# Substitutions in an antibody Fv against a carboxymuconolactone decarboxylase-like protein

The target was a carboxymuconolactone decarboxylase-like domain-containing protein from Pseudomonadota.

Target sequence: MTTLNIHPKKHLPESIHYLYQVHQNILDLDLIARSLYHLVLLRASQINGCAFCVKMHIAEALADGEVQSRLDRLVVWRHCNDYTDQEKAAFAWVEALTTLHALTDYEPLRITLLKYFSEPQISALTLLIGMINLWNRIAISQH

Starting Fv, numbered sequentially along each chain: VH: QVQLVQSGAEVKKPGASVKVSCKAFGYNLEYYYVHWVRQAPGQGLEWVGWINVYNGRTNYAQKFQGRVTMTRDTSISTAYMELSRLRSDDTAVYYCARDWGTLENLVIWGQGTMVTVSS VL: DIQMTQSPSSVSASVGDRVTIACRASESIGGSLNWYQQRPGKAPQLLIYAARFLYSGVPSRFSGSGSGTDFTLTINSLQPEDFATYYCQQFLSDESTFGGGTKLEIK

Predicted structure:
């Protein structure tokens, strides 16, 4: 059976190039620690069910020195002691911005984030979450 | 930083098969495809095909249909290309290359594997 | 499949010269074209992605242009390291194809 896949990168390479440039611009600001970057990308990918994204972000986190046990337990981060309060604040933000609910009150989440991050850092985190959700959708569209 | 390391040179007789490996090192974002490209001595580049490393699906150039098989073993980050019923005009350097990924590593090529087919 | 025709097949030039290499597709490929540089004995290296975007670390003396069927690679002010063979590649169709190459030689 032949699976019909439609590849945005083959048909719209210029648009994909600009999306990569936006992603790189966020990283170049150096506002989000590299370890947290990998966990944010991984958590969003888990929620969205992008299997190869999950595999890729696990491999990248390990290459940058993350420990396997922290990657294994990320899906249940609320119920384990493997993460700092700062990391948990970011994970809550990832979840709230990845699984959108009409009744979510975002103000308590921003208040918690402000305990650990500056407004520029929260802005970068928010954009990064948007970017990974975009990449997850592109990747999933090709499943 | 991603590197692709290929298996060593092969000398084969016509009618035999050859299997070339391509092992990835380092981390990557979003590897969808490993491509195989060959270059006969003194000639240009010729696309052989690709394998989707996520799901194992393949696409081969028409010229190689029925003679080429591409596989992968994700547990060791290795892609393979097997070419059967070798002819003297299959003598070439065979390259593996990875598709666009992260902003850090856009396209990575292996060092090439010389396959010589001679009587 | 889509045929890619490069011209010229070879060119002789001096350090400091401006060189233009052409690539024509047998049917429209939009901007889905790459340019590669290959030095003798080495694997190809990506120069230009999506017809006009420089790959990371590629000097600004390289530029790409074109859309549809006609594409151009330009090298301004040639340097000694630019003497190599250059290939275009379309990646729009399921069967990707390369041009025949253009060998750039020192005069």
């Amino acid at each position: 059976m032949t699976t019909l896949n439609i590849h945005p990168k083959k048909h719209l390479p210029e648009s994909i190039h600009y999306l990569y440039q936006v992603h790189q611009n966020i990283l170049d600001l150096d506002l989000i620690a590299r370890s947290l970057y990998h966990l944010v990308l991984l958590r969003a990918s888990q929620i969205n069910g992008c299997a190869f994204c999950v595999k890729m972000h696990i491999a990248e986190a390990l290459a940058d020195g993350e420990v396997q046990s922290r990657l294994d337990r990320l899906v249940v981060w609320r119920h384990c002691n493997d993460y700092t309060d700062q990391e948990k604040a970011a994970f809550a933000w990832v979840e709230a911005l990845t699984t959108l609910h009409a009744l979510t009150d975002y103000e308590p989440l921003r208040i918690t984030l402000l305990k650990y991050f500056s407004e520029p850092q929260i802005s970068a985190l928010t954009l990064l979450i948007g970017m990974i959700n975009l990449w997850n959708r592109i990747a999933i569209s090709q499943h | 930083q991603v590197q692709l390391v290929q298996s060593g040179a092969e000398v084969k007789k016509p009618g035999a098969s050859v299997k070339v490996s391509c092992k990835a090192f380092g981390y990557n974002l979003e590897y969808y495809y490993v491509h195989w490209v060959r270059q006969a001595p003194g000639q240009g580049l010729e696309w052989v095909g690709w394998i989707n490393v996520y799901n194992g699906r393949t696409n081969y150039a028409q010229k190689f249909q029925g003679r080429v098989t591409m596989t992968r073993d994700t547990s060791i980050s290795t892609a393979y290309m097997e070419l059967s019923r070798l002819r003297s005009d299959d003598t070439a350097v065979y390259y593996c290359a990875r598709d666009w990924g992260t902003l850090e590593n856009l396209v990575i090529w292996g060092q090439g594997t010389m396959v010589t087919v001679s009587s | 499949d889509i045929q890619m025709t490069q011209s010229p097949s070879s060119v002789s030039a001096s350090v400091g010269d401006r060189v233009t290499i052409a690539c024509r597709a047998s049917e429209s490929i939009g901007g889905s074209l790459n340019w590669y540089q290959q030095r003798p004995g080495k694997a190809p290296q990506l120069l230009i992605y999506a017809a006009r975007f420089l790959y990371s670390g590629v000097p600004s003396r390289f530029s790409g242009s074109g859309s549809g069927t006609d594409f151009t690679l330009t090298i301004n002010s040639l340097q000694p390291e630019d003497f190599a063979t250059y290939y275009c590649q379309q990646f729009l169709s399921d069967e990707s194809t390369f041009g025949g190459g253009t060998k750039l030689e020192i005069k």

All structures and binding outcomes described here were computed, and none was measured.

## Heavy-chain CDR1 and light-chain CDR1

Step 1 was the heavy-chain substitution Y31→F, at a tyrosine that only grazed target M56. The variant was predicted to be a far stronger binder than the starting design and became the current lead. The pose shifted, F31 packed against target F52, K55, M56 and A59, and heavy-chain E30 gained a contact with target K55. Removing the hydroxyl probably let the ring settle into this largely nonpolar patch without the cost of burying a polar group.

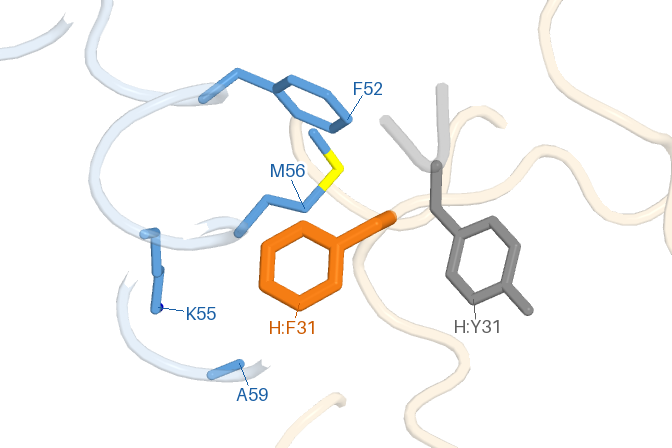
Heavy-chain Y31→F, with the old side chain in gray, the new one in orange, and target F52, K55, M56 and A59 in blue. The close-ups each come from a single predicted structure, whose polar contacts are dashed; only those that persist from model to model count as bonds in the text.

Step 2, light-chain G31→K, replaced a glycine in marginal contact with target P13. The modelled association seemed to improve, and the substitution was carried forward. K31 lay against target E14 and formed a salt bridge with it. The gain likely came from placing a long, positively charged side chain within reach of a carboxylate that glycine could not engage.

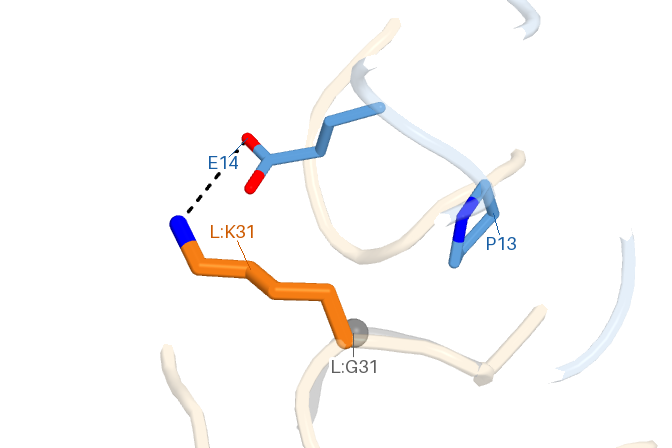
Light-chain G31→K with target P13 and E14.

Step 3, light-chain S32→T, altered a serine that hydrogen-bonded to the backbone of target K10. The predicted effect on binding was unfavorable, so serine stayed. T32 rested on target P13 and lacked the serine's hydrogen bond, although light-chain L92 gained a backbone hydrogen bond to target K10. The extra methyl group may have kept the hydroxyl from its former position, a loss that the new contacts apparently did not repay.

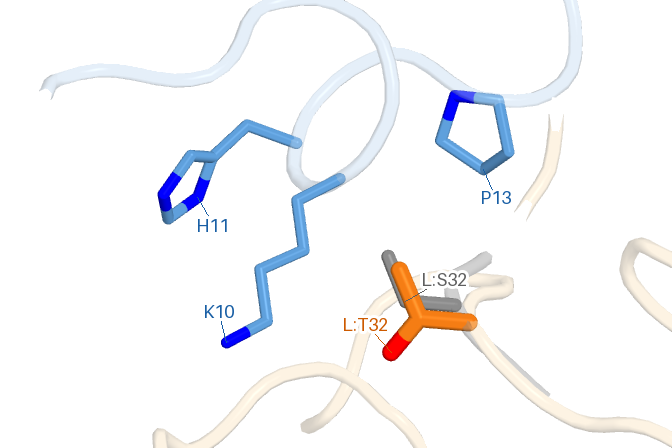
Light-chain S32→T with target K10, H11 and P13.

Step 4, heavy-chain F31→M, exchanged the ring that sat against target F52, K55, M56 and A59. It greatly weakened predicted binding, and phenylalanine was retained. M31 only brushed target F52, and heavy-chain Y54 lost its contact with target K55. Methionine is nonpolar but flexible, whereas tyrosine has a flat ring with a polar tip. Since both fared much worse than phenylalanine, the patch appeared to favor a side chain that was both aromatic and fully nonpolar.

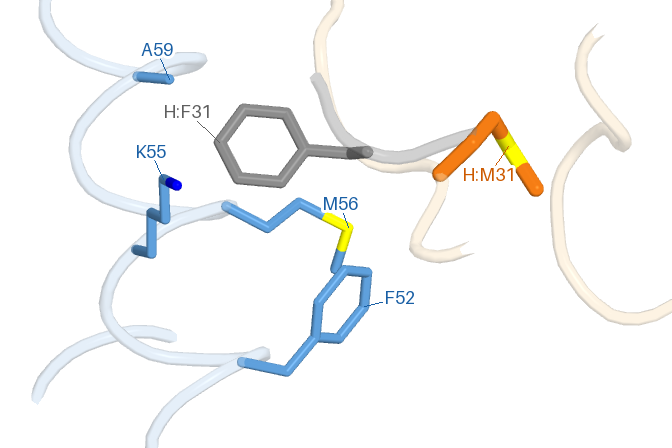
Heavy-chain F31→M with target F52, K55, M56 and A59.

## Along the target helix from P13 to Q21

Step 5, light-chain F53→S, removed a ring that lay across target E14, H17 and Y18. The prediction placed the variant below the current lead, and it was set aside. S53 kept only the contact with target H17. Serine was presumably too small to span neighboring turns of the helix as the ring had.

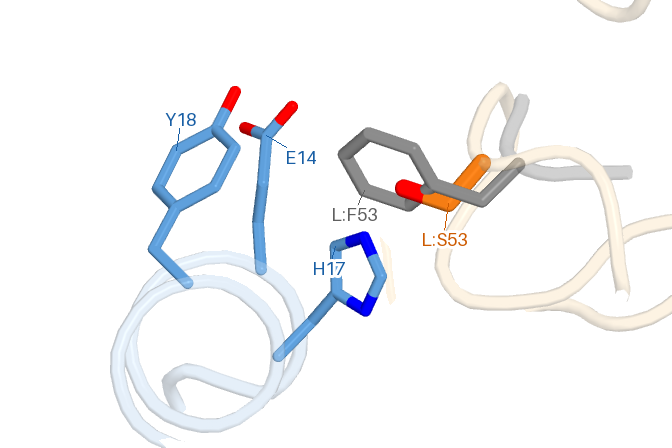
Light-chain F53→S with target E14, H17 and Y18.

Step 6, heavy-chain L103→Y, replaced a leucine packed against target P13 and I16. The variant was predicted to be about as effective a binder as the current lead, which kept leucine. Y103 gave up those contacts and made only glancing ones with target Y20 and W135. The contacts did not explain why this exchange cost so little.

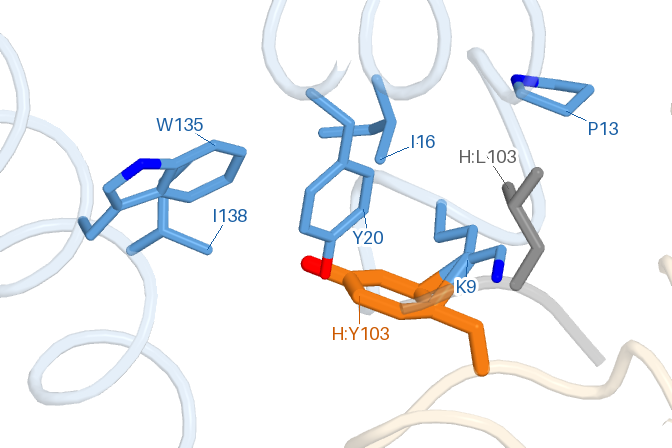
Heavy-chain L103→Y with target K9, P13, I16, Y20, W135 and I138.

Step 7, light-chain F53→K, put a charged side chain in place of the ring covering target E14, H17 and Y18. The computed association seemed to deteriorate sharply, and phenylalanine stayed. The variant could not be placed reliably on the target, so its contacts were unknown. Together with the serine result, this suggested that the position needed a broad nonpolar surface, and that a nearby target glutamate was not enough to make lysine useful.

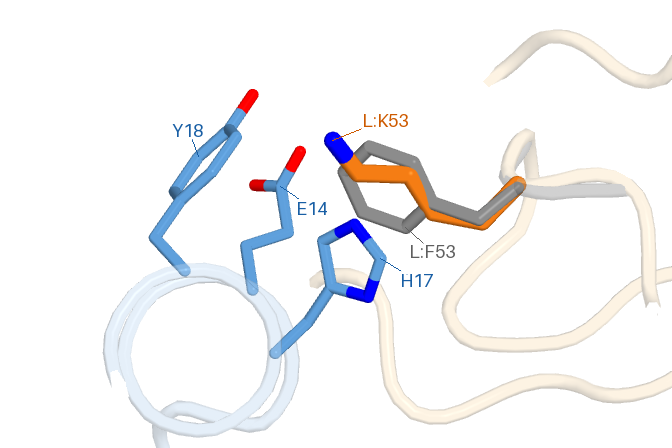
Light-chain F53→K, laid onto the earlier design's pose, with target E14, H17 and Y18.

Step 8, light-chain Y49→H, changed a framework tyrosine that both packed against target H17 and hydrogen-bonded to it. The predicted effect on binding was neutral, and the current lead stood. H49 preserved the packing without the hydrogen bond. That bond probably contributed little, as is common when water can satisfy the same polar groups.

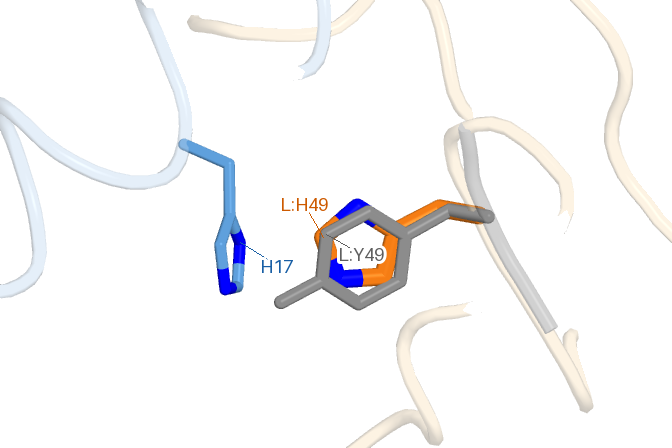
Light-chain Y49→H with target H17.

Step 9 was heavy-chain W100→H. The tryptophan had touched target Y20 in the starting design but had no persistent target contact in the current lead. The substitution strengthened predicted binding and was carried forward. H100 packed against target Y20, heavy-chain L103 gained a contact with target H17, and heavy-chain E104 formed a salt bridge with target K9. The smaller ring may have let heavy-chain CDR3 seat more closely, spreading the benefit to neighboring residues.

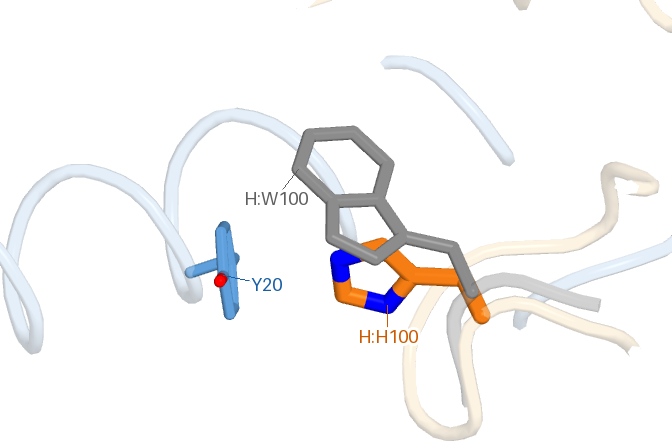
Heavy-chain W100→H with target Y20.

## Heavy-chain CDR2 and the light-chain framework

Step 10 was heavy-chain R57→N. The arginine had hydrogen-bonded to target T3 in the starting design, but it no longer engaged the target consistently. The prediction put the variant level with the current lead, and arginine was kept. N57 found no lasting partner either, which suggested that the position contributed little in this pose.

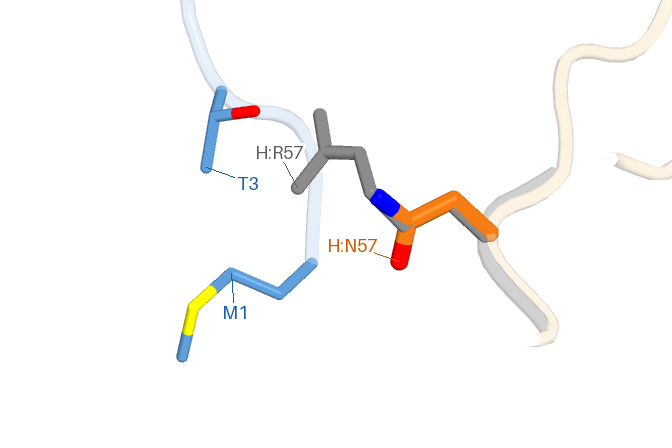
Heavy-chain R57→N with target M1 and T3.

Step 11, heavy-chain Y54→F, removed the hydroxyl from a ring resting on target F52 and K55. The variant was expected to bind about as well as the current lead and was not adopted. F54 kept both contacts, while heavy-chain G101 lost a backbone hydrogen bond to target K9. The ring seemed to do the work here. The same chemical change had mattered greatly at heavy-chain position 31, illustrating how much the effect of a hydroxyl depends on its surroundings.

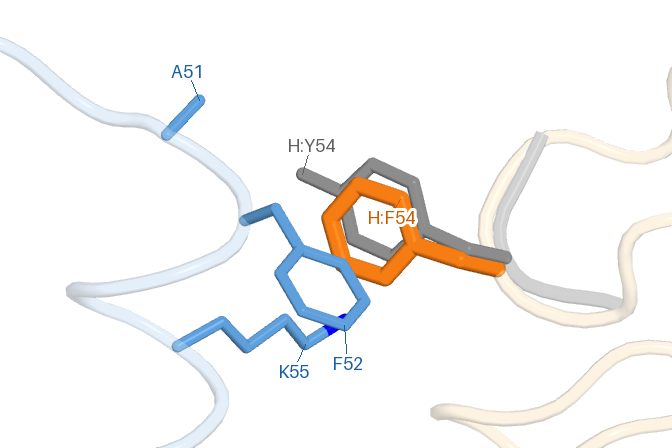
Heavy-chain Y54→F with target A51, F52 and K55.

Step 12, light-chain Y49→T, shortened the framework residue that lay against target H17 and hydrogen-bonded to it. The modelled association seemed to hold, and the current lead kept tyrosine. T49 scarcely reached target H17, while heavy-chain L103 gained a contact with target Y20. That contact may have offered some compensation, but tolerance of both histidine and threonine pointed to a minor role for this tyrosine.

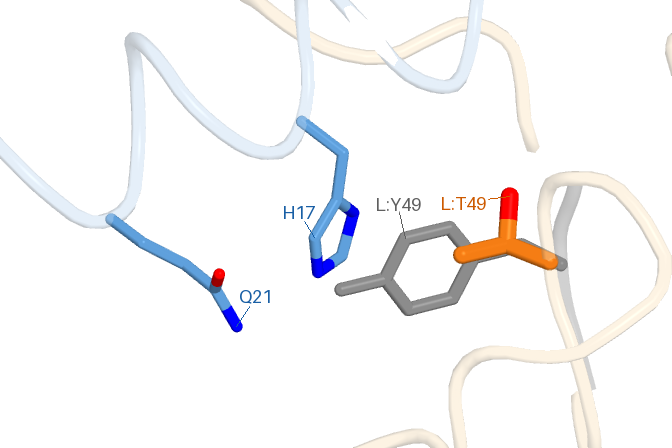
Light-chain Y49→T with target H17 and Q21.

## The CDR3 loops around target K9, K10 and H11

Step 13, light-chain D94→N, neutralized an aspartate that formed a salt bridge with target K10. The computed verdict on binding was neutral, and aspartate remained. N94 made only faint contact with that lysine. The salt bridge may have been worth little more than the cost of stripping water from its two charges.

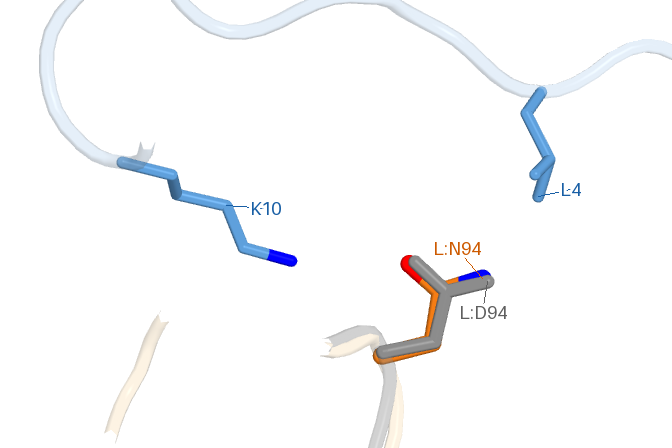
Light-chain D94→N with target L4 and K10.

Step 14, heavy-chain D99→Y, replaced an aspartate salt-bridged to target K9. It weakened predicted binding and was dropped. Y99 had no stable contact with the target. In addition, heavy-chain E104 lost its own salt bridge to target K9, and light-chain S93 lost its backbone hydrogen bond to target K10. The aspartate probably supported a wider polar network, although this substitution could not separate the loss of charge from the added bulk.

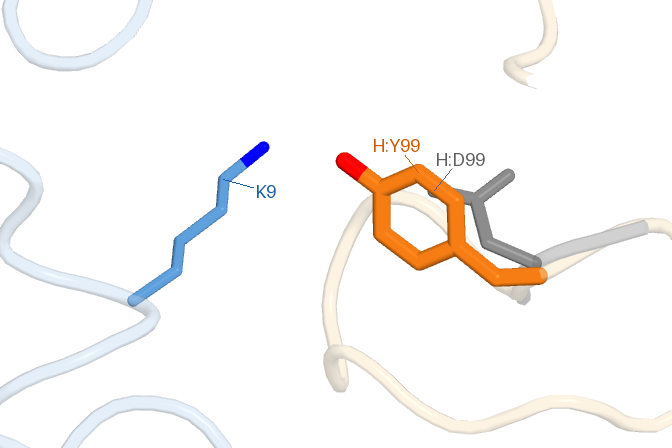
Heavy-chain D99→Y with target K9.

Step 15, light-chain L92→T, changed a leucine that leaned on target H11. Predicted binding came out level with the current lead, which was left unchanged. T92 made a backbone hydrogen bond to target N5. Meanwhile, the backbone hydrogen bonds from heavy-chain G101 to target K9 and from light-chain S93 to target K10 disappeared, as did the salt bridge between light-chain D94 and target K10. The contacts alone did not account for the even result.

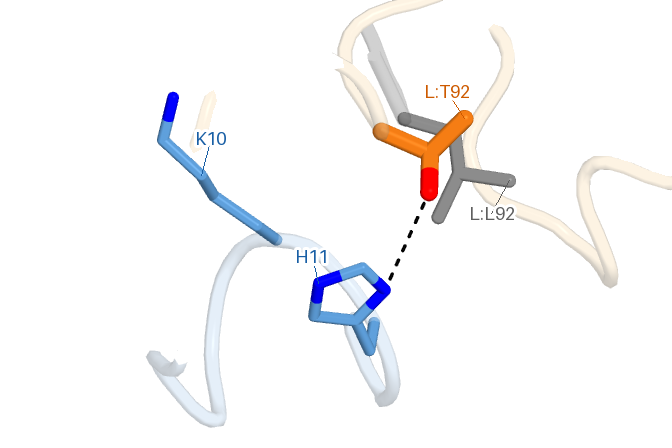
Light-chain L92→T with target K10 and H11.

## Heavy-chain CDR2 beside target F52 and K55

Step 16, heavy-chain Y54→V, put a short, branched side chain in place of the ring on target F52 and K55. The predicted effect on binding was strongly unfavorable, and tyrosine stayed. V54 reached only target F52, and heavy-chain F31 lost its contacts with target K55 and A59. Light-chain D94 also lost its salt bridge to target K10, though heavy-chain L103 gained a contact with target Y20. Because phenylalanine had been tolerated here, the likely requirement was a ring large enough to cover the patch and help hold heavy-chain F31 against it.

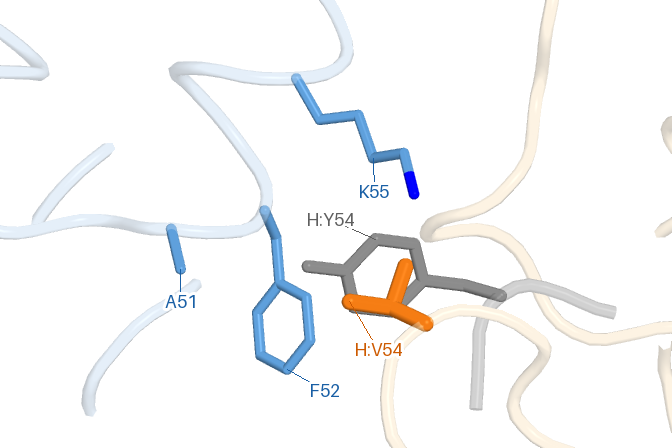
Heavy-chain Y54→V with target A51, F52 and K55.

## The interface as a whole

The best design in the series carried heavy-chain Y31→F, light-chain G31→K and heavy-chain W100→H. It was predicted to bind far better than the starting Fv, and its interface was modelled with confidence.

Final sequence: VH: QVQLVQSGAEVKKPGASVKVSCKAFGYNLEFYYVHWVRQAPGQGLEWVGWINVYNGRTNYAQKFQGRVTMTRDTSISTAYMELSRLRSDDTAVYYCARDHGTLENLVIWGQGTMVTVSS VL: DIQMTQSPSSVSASVGDRVTIACRASESIGKSLNWYQQRPGKAPQLLIYAARFLYSGVPSRFSGSGSGTDFTLTINSLQPEDFATYYCQQFLSDESTFGGGTKLEIK

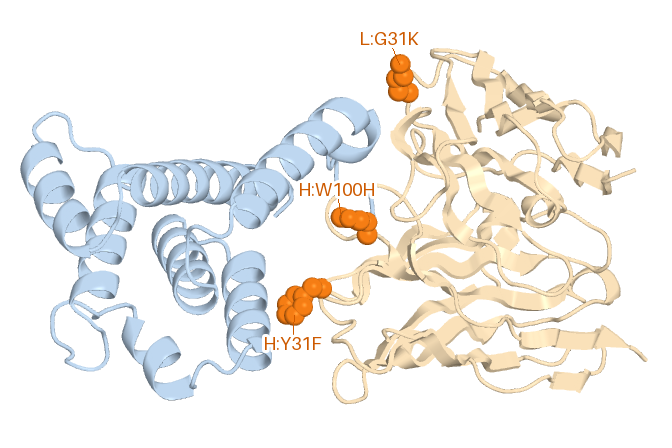
The whole final complex, with the target in pale blue, the binder in pale orange, and the side chains that differ from the start as orange spheres.

The predictions favored aromatic packing on two helical surfaces of the target. Against target F52, K55, M56 and A59, they preferred phenylalanine at heavy-chain position 31, supported by tyrosine or phenylalanine at heavy-chain position 54. Across target E14, H17 and Y18, they preferred phenylalanine at light-chain position 53. These positions produced the largest differences in predicted binding.

Around those rings, the predictions favored lysine at light-chain position 31 facing target E14, and aspartate at heavy-chain position 99 facing target K9. They also preferred the smaller option at two sites: histidine over tryptophan at heavy-chain position 100, beside target Y20, and serine over threonine at light-chain position 32, beside the backbone of target K10. Heavy-chain positions 57 and 103 and light-chain positions 49, 92 and 94 tolerated the substitutions tried without benefiting from them.

The choices to avoid, by the same predictions, were a hydroxyl-bearing ring or a flexible chain at heavy-chain position 31, a short side chain at heavy-chain position 54, a small polar or positively charged residue at light-chain position 53, and a bulky neutral residue at heavy-chain position 99.